Changes to a minibinder against a PemK/MazF family toxin

The target was a type II toxin-antitoxin system PemK/MazF family toxin from Actinomycetota.

Target sequence: MGALVVARGELWWLETPDEKGRPVLVISRDQANEVLRRVMVAPVTRTLRRAPSQLPVGPDEGLPTESVANFDDLASVPRSLLVRRLGALGPRIGDLGEALRGMADC

Starting binder sequence: MSIEEYEKKIQENLQRLHDELVAEDPEYREVYEEAKKEGKNESPLAIILKYLFDEEEIKEILNN

This is the structural model for those sequences.
């Protein structure tokens, strides 16, 4: 098993020692993801809030249920805690900008 | 939750992330120091966008 490579727009399972794992959406640039120990992510939850900073994600992107990526809760996490690739935004990669614009309008 | 509470939570989270990155990420710190030289009062979100994206991407994000 080779080293895990994460890319912007991918959904990964984040494992933390003291908490249940959760999906996260990778935001940081691919060049940084290959070099840095930490990656910037938007945590994913099933609670829908209809907010500009929430990006809908679901089964088409590799998740088991309809969810949202929360740009109001951006975080930096160790790359090593991203343990399993779930999927990706794919053709929806441009939606990252719309979610971030929603944050700027706040 | 009110709109004001929501916006406050966003700004607090962005400030926290910014402070963490300034302390721990030399590339982020360099982006921040460069923005300071330009004399603009740039928000944490503005610095985070410069760190995450190139100029063309930022124009697309902010011009909508």
């Amino acid at each position: 098993m080779g080293a895990l490579v994460v890319a912007r727009g991918e959904l990964w399972w984040l494992e933390t020692p003291d908490e249940k794992g959760r999906p996260v959406l990778v935001i940081s640039r691919d060049q940084a993801n290959e070099v840095l120990r930490r990656v910037m992510v938007a945590p994913v939850t099933r609670t829908l809030r209809r907010a500009p900073s929430q990006l809908p994600v679901g089964p088409d992107e590799g998740l088991p249920t309809e969810s949202v990526a929360n740009f109001d809760d951006l975080a930096s996490v160790p790359r090593s805690l991203l343990v399993r690739r779930l999927g990706a935004l794919g053709p929806r990669i441009g939606d990252l900008g719309e979610a971030l614009r929603g944050m700027a309008d706040c | 939750m009110s709109i004001e509470e929501y916006e406050k939570k966003i700004q607090e989270n962005l400030q926290r992330l910014h402070d963490e990155l300034v302390a721990e990420d030399p590339e982020y710190r360099e982006v921040y120091e460069e923005a300071k030289k330009e004399g603009k009062n740039e928000s944490p979100l503005a610095i985070i966008l410069k760190y995450l994206f190139d100029e063309e991407e930022i124009k697309e994000i902010l011009n909508n």

Every structure and outcome here was computed, and none was confirmed by experiment.

1. The Y6R, Y51A mutant outperformed the starting design in predicted binding and became the current lead. In the binder's first helix, Tyr6 had rested against target Ala51 and Asp72 and hydrogen bonded to Ser53. Arg6 kept that bond and added a salt bridge to Asp72, plausibly a better use of an acidic neighbor. In helix 3, binder Ala51 only grazed target Arg29 and Met40, which the tyrosine had engaged. Neither change was tested alone.

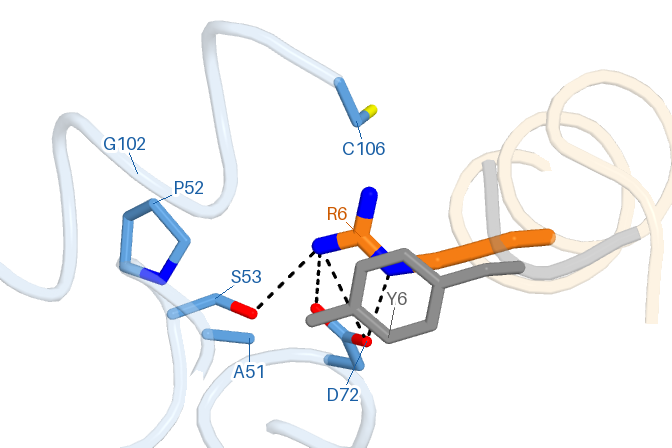
Y6R near target Ser53 and Asp72, with the old side chain gray, the new one orange and target residues blue. The close-ups each come from a single predicted structure, whose polar contacts are dashed; the description keeps to bonds found in a majority of the models.

2. Calculations indicated that E7R, N13H, E20M and L52Y together favored complex formation, making this mutant the current lead. In helix 1, Arg7 added hydrogen bonds to the backbone of target Asp105 and Cys106, an acidic chain end that should suit arginine. His13 kept the asparagine's contacts with target Asp73 and Leu74 but not Asp72, while Met20 gave up a salt bridge to target Arg38 and a hydrogen bond to Ser76. In helix 3, Tyr52 stayed against target Ser28 and Met40, reached Leu36 and Val39, and hydrogen bonded to Ser76. A ring with a polar tip seemed to suit that mixed surface, though the credit belonged to the set.

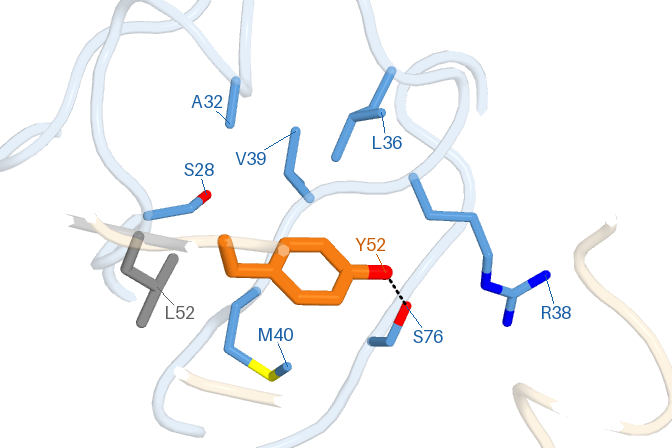
L52Y among target Ser28, Leu36, Val39, Met40 and Ser76.

3. With E27P and L49F, the binder was predicted to grip the target about the same, so the current lead stayed. Pro27 in helix 2 lay against target Leu36, as the glutamate had. Phe49 in helix 3 reached target Leu100, whereas Leu49 had no consistent partner, but the extra hydrophobic contact brought no net benefit in this pairing.

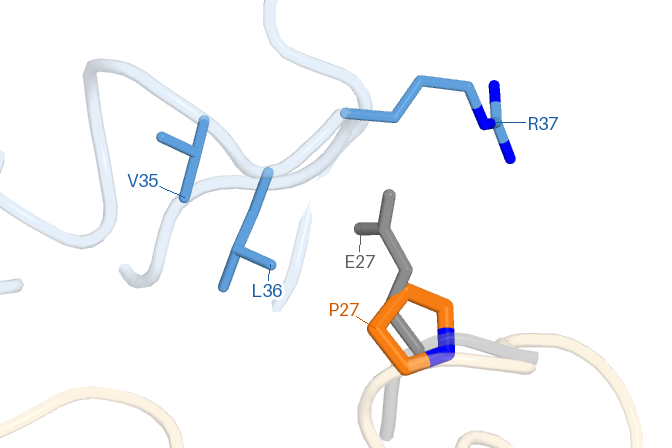
E27P beside target Val35, Leu36 and Arg37.

4. Given L14I, L17R, E27Y and I61L, the binder was expected to bind far worse than the current lead. It could not be placed reliably, so its new contacts were unknown. Binder Leu17 had sat against target Met40 and Leu74, and putting a charge on that greasy patch was one plausible cause. The other changes altered side chains near target Leu74, Leu36, Gly97 and Arg101.

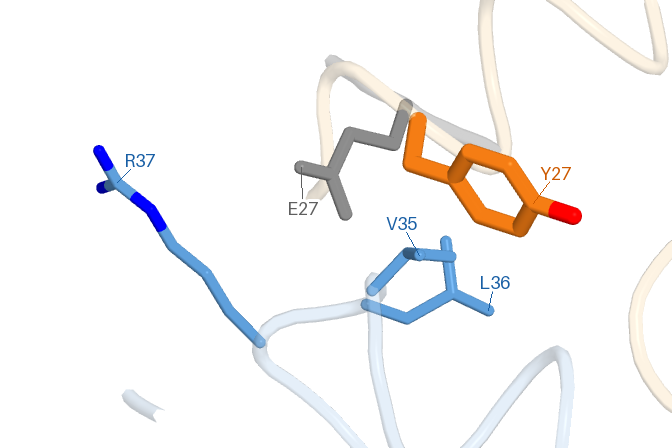
E27Y near target Val35, Leu36 and Arg37, with the mutant laid onto the earlier design's pose.

5. The L21K, E27D pair sharply reduced predicted affinity relative to the current lead and left no trustworthy bound arrangement. Binder Leu21, late in helix 1, had leaned on target Ser76, and binder Glu27 on target Leu36. Lysine may have been repelled by nearby target Arg38, and the shorter aspartate may have lost its reach.

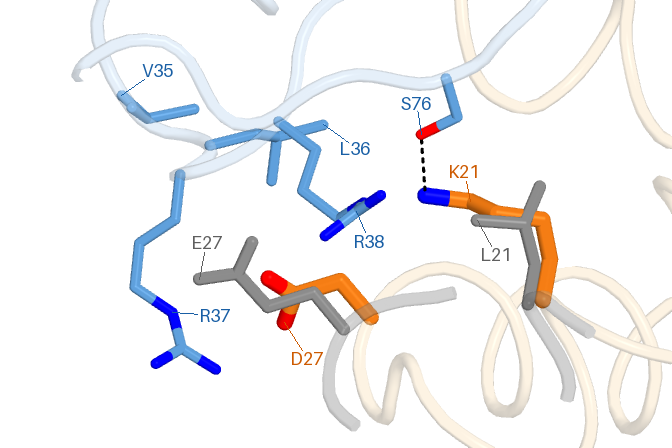
L21K and E27D with target Leu36, Arg38 and Ser76.

6. R7F and L21K sent predicted binding far below the current lead, with the binder's placement uncertain. A phenylalanine side chain could not supply Arg7's hydrogen bonds to the backbone of target Asp105 and Cys106. Still, L21K had also appeared in the previous mutant, so removing the leucine from target Ser76 was another reasonable suspect.

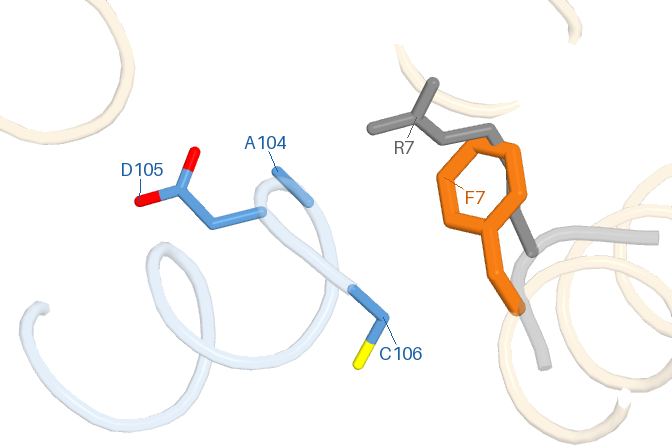
R7F next to target Ala104, Asp105 and Cys106.

7. The L21V, I61L mutant underperformed the current lead by a wide margin in predicted binding. The shorter Val21 only brushed target Ser76 and Arg38. In helix 4, Ile61 had rested on target Gly97 and Arg101, whereas Leu61 merely skimmed Leu100 and Ala104. Both changes preserved hydrophobicity, which suggested that length and branching mattered at one or both sites.

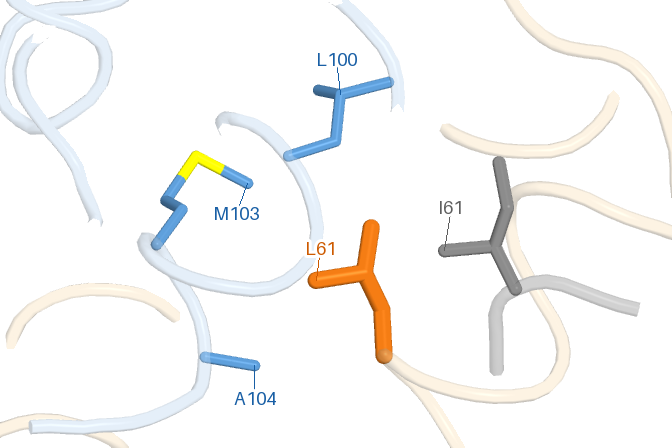
I61L near target Leu100, Met103 and Ala104, with the old binder laid onto the new pose.

8. In the calculations, I10R with Y52L disfavored complex formation compared with the current lead. Ile10 in helix 1 had touched target Asp72 and Met103, and Arg10 added a salt bridge to the former and a hydrogen bond to the latter's backbone. Leu52 returned to target Arg8 and Ile27 but surrendered the tyrosine's contacts with Leu36, Val39 and Ser76. Binder Arg6, Leu17 and Leu21 also lost contacts, so the losses apparently outweighed the new polar bonds.

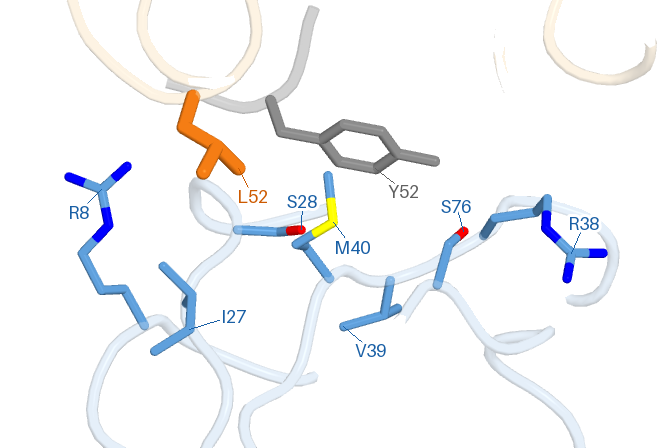
Y52L among target Arg8, Ile27, Ser28, Val39, Met40 and Ser76.

9. With F53W and N64Y, the modelled grip was about the same, and the current lead was kept. Phe53, in the loop after helix 3, had covered target Ile27, Ser28, Met40 and Leu100. Trp53 held Ile27 and Leu100 while trading the others for Arg8, Leu96 and Gly97, suggesting room for a larger ring. The salt bridge to target Arg8 passed from binder Glu57 to Asp54, and the terminal Tyr64 found no lasting partner.

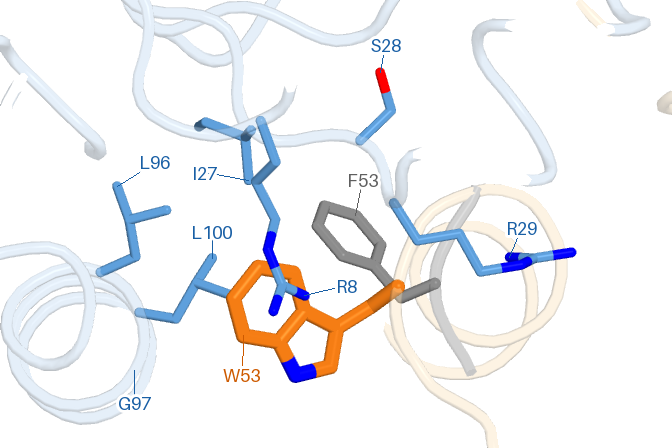
F53W with target Arg8, Ile27, Leu96, Gly97 and Leu100.

10. Once given H13N and L17F, the binder was predicted to bind much worse than the current lead, and no dependable complex emerged. His13 had engaged target Asp73 and Leu74, but so had asparagine in the starting design. The likelier problem was therefore Phe17, whose rigid ring may have crowded the spot where leucine met target Met40 and Leu74.

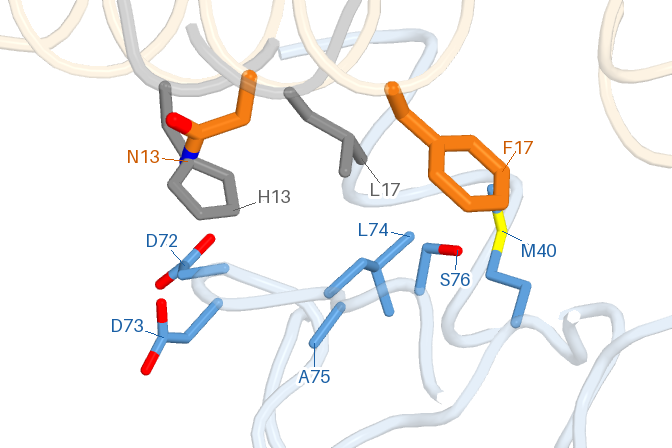
L17F and H13N facing target Met40, Asp73 and Leu74.

11. The combination of I10R, Y52Q, F53H and I61N greatly reduced computed affinity against the current lead. The binder had no convincing placement from which to read contacts. These changes put more polar side chains where the binder had covered target Met103, Val39, Met40, Leu100 and Gly97, probably removing too much hydrophobic packing at once.

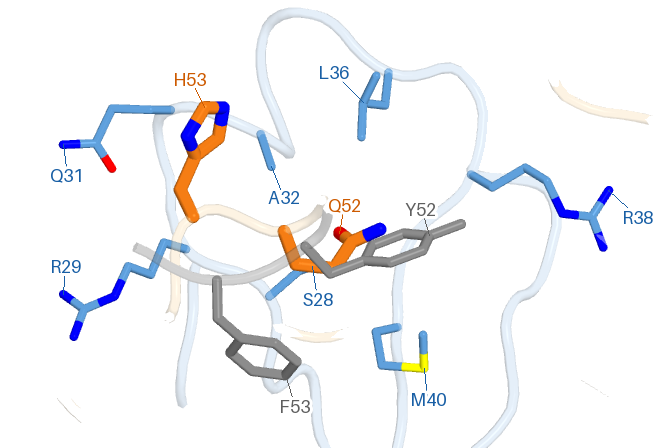
Y52Q and F53H near target Ser28, Arg29, Leu36 and Met40.

12. L21E and F53M took predicted binding steeply down from the current lead. Glu21 replaced leucine's packing with a hydrogen bond to target Ser76 and a salt bridge to Arg38. Met53 retained target Ile27, Ser28 and Leu100 but lost Met40, and binder Tyr52 slipped off target Val39. The polar bonds may not have repaid the cost of stripping water from glutamate, and flexible methionine may have been a poor substitute for a ring.

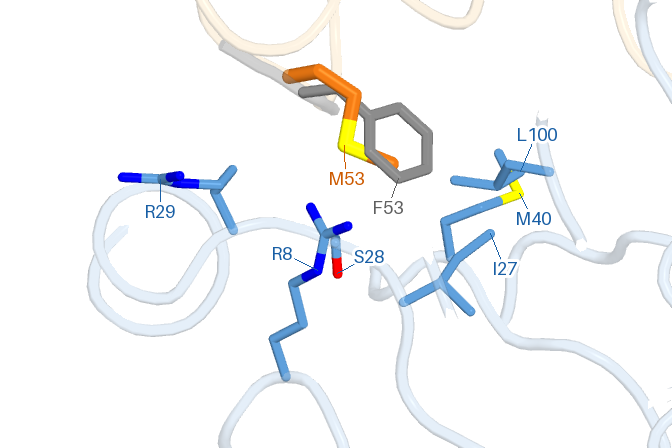
F53M beside target Ile27, Ser28, Met40 and Leu100.

13. The L21Q, D25W mutant fell far short of the current lead in predicted binding. Gln21 hydrogen bonded to target Ser76 where leucine had packed, and Trp25, in the loop after helix 1, lay against target Arg38 as aspartate had. Binder Phe53 lost touch with target Met40. Removing a negative charge beside Arg38 may have hurt, but these modest contact differences did not explain so large a drop.

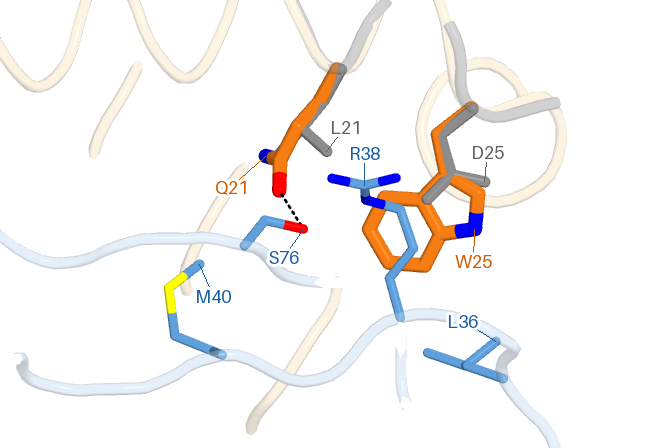
L21Q and D25W with target Leu36, Arg38, Met40 and Ser76.

14. Calculations indicated that I10L with L21P strongly disfavored complex formation relative to the current lead, leaving the bound position unresolved. Proline lacks the backbone hydrogen that a helix uses, so it may have distorted helix 1 near target Ser76. Any effect of Leu10 on isoleucine's former contacts with target Asp72 and Met103 could not be separated out.

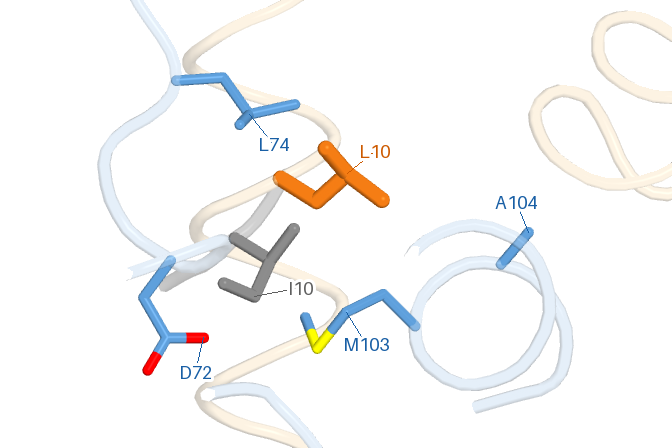
I10L near target Asp72, Leu74, Met103 and Ala104.

15. With L17S, L21E, L45V and I61L, the binder's predicted grip was worse than the current lead's. Ser17 and Glu21 both hydrogen bonded to target Ser76, but Leu17's packing on target Met40 and Leu74 was gone, as was binder Tyr52's bond to Ser76. Val45 in helix 3 lost leucine's contact with target Ala104, which binder Leu61 now touched instead of Gly97 and Arg101. Exchanging nonpolar packing for polar bonds again looked unprofitable.

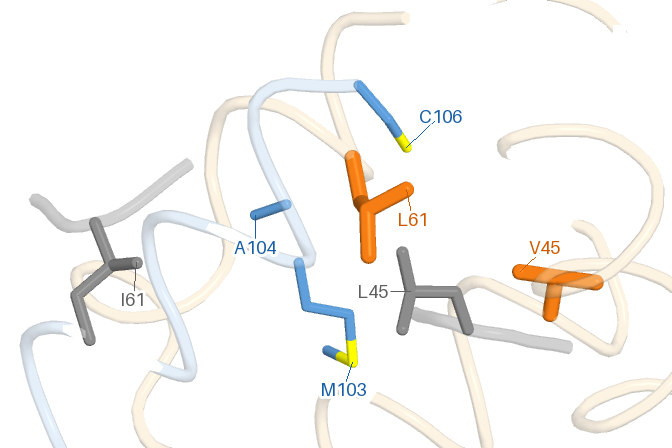
I61L and L45V near target Met103, Ala104 and Cys106, with the old binder laid onto the new pose.

16. Given I58V and N64Q, the binder was expected to bind better, and it became the current lead. Position 58 in helix 4 had no stable target contact before or after. Gln64 had none either, while Asn64 had only grazed target Arg101 and Asp105. The gains appeared elsewhere: binder Glu60 formed a salt bridge with target Arg101, Glu57 met target Leu100, and binder Ala51 made a backbone hydrogen bond to target Arg29. Helix 4 may have settled differently, though the changed residues' own contacts offered no explanation.

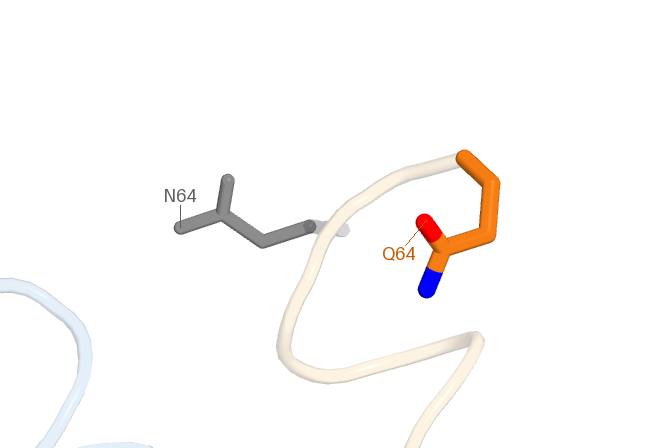
N64Q with the old binder laid onto the new pose and no target residue close enough to draw.

17. The R6E, L14A, L17I, F53V mutant had far lower predicted affinity than the current lead and could not be positioned with confidence. Glu6 put a negative charge where arginine had paired with target Asp72, probably creating repulsion. Val53 was likely too small to span target Ile27, Ser28, Met40 and Leu100 as phenylalanine had. Ala14 and Ile17 also reshaped the helix face near target Leu74 and Met40.

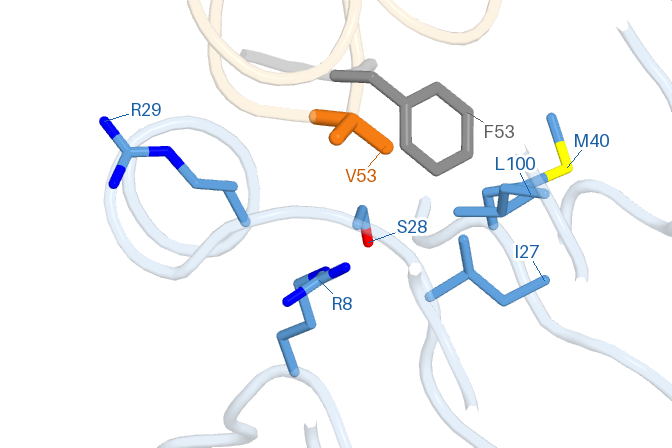
F53V among target Ile27, Ser28, Met40 and Leu100.

The best design overall was mutant 16, which carried Y6R, E7R, N13H, E20M, Y51A, L52Y, I58V and N64Q. It was predicted to bind far better than the starting design, with a confidently modelled interface.

Final binder sequence: MSIEERRKKIQEHLQRLHDMLVAEDPEYREVYEEAKKEGKNESPLAIILKAYFDEEEVKEILNQ

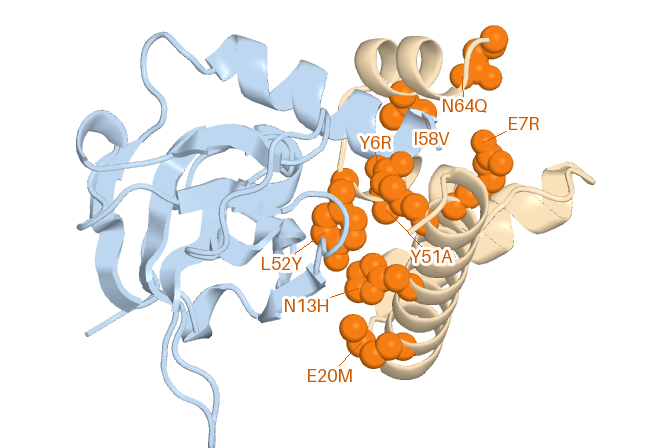
The whole final complex, with the target pale blue, the binder pale orange and side chains that differ from the start as orange spheres.

Early in binder helix 1, the predictions favored arginine at positions 6 and 7, facing target Asp72 and the chain end at Cys106. Farther along, they favored Ile10 against target Asp72 and Cys106, a hydrogen bonding residue such as His13 by the target's Leu74 backbone, Leu17 on target Met40, and Leu21 on target Ser76. Every mutant that replaced binder Ile10, Leu17 or Leu21 fared worse, although each carried other changes too.

Around the end of helix 3, they favored an aromatic pair: Tyr52 across target Leu36, Val39 and Met40 with a bond to Ser76, and a large nonpolar ring at position 53 over target Ile27 and Leu100. In helix 4, the preferred design kept Ile61 against target Leu100 and Arg101, with binder Glu57 and Glu60 pairing with target Arg8 and Arg101, respectively.

The predictions argued against an acid at binder position 6, proline at 21, smaller or more polar residues at 52 and 53, and even conservative swaps at 17, 21 and 61. Overall, they favored adding complementary charges around the nonpolar contacts while keeping those contacts intact.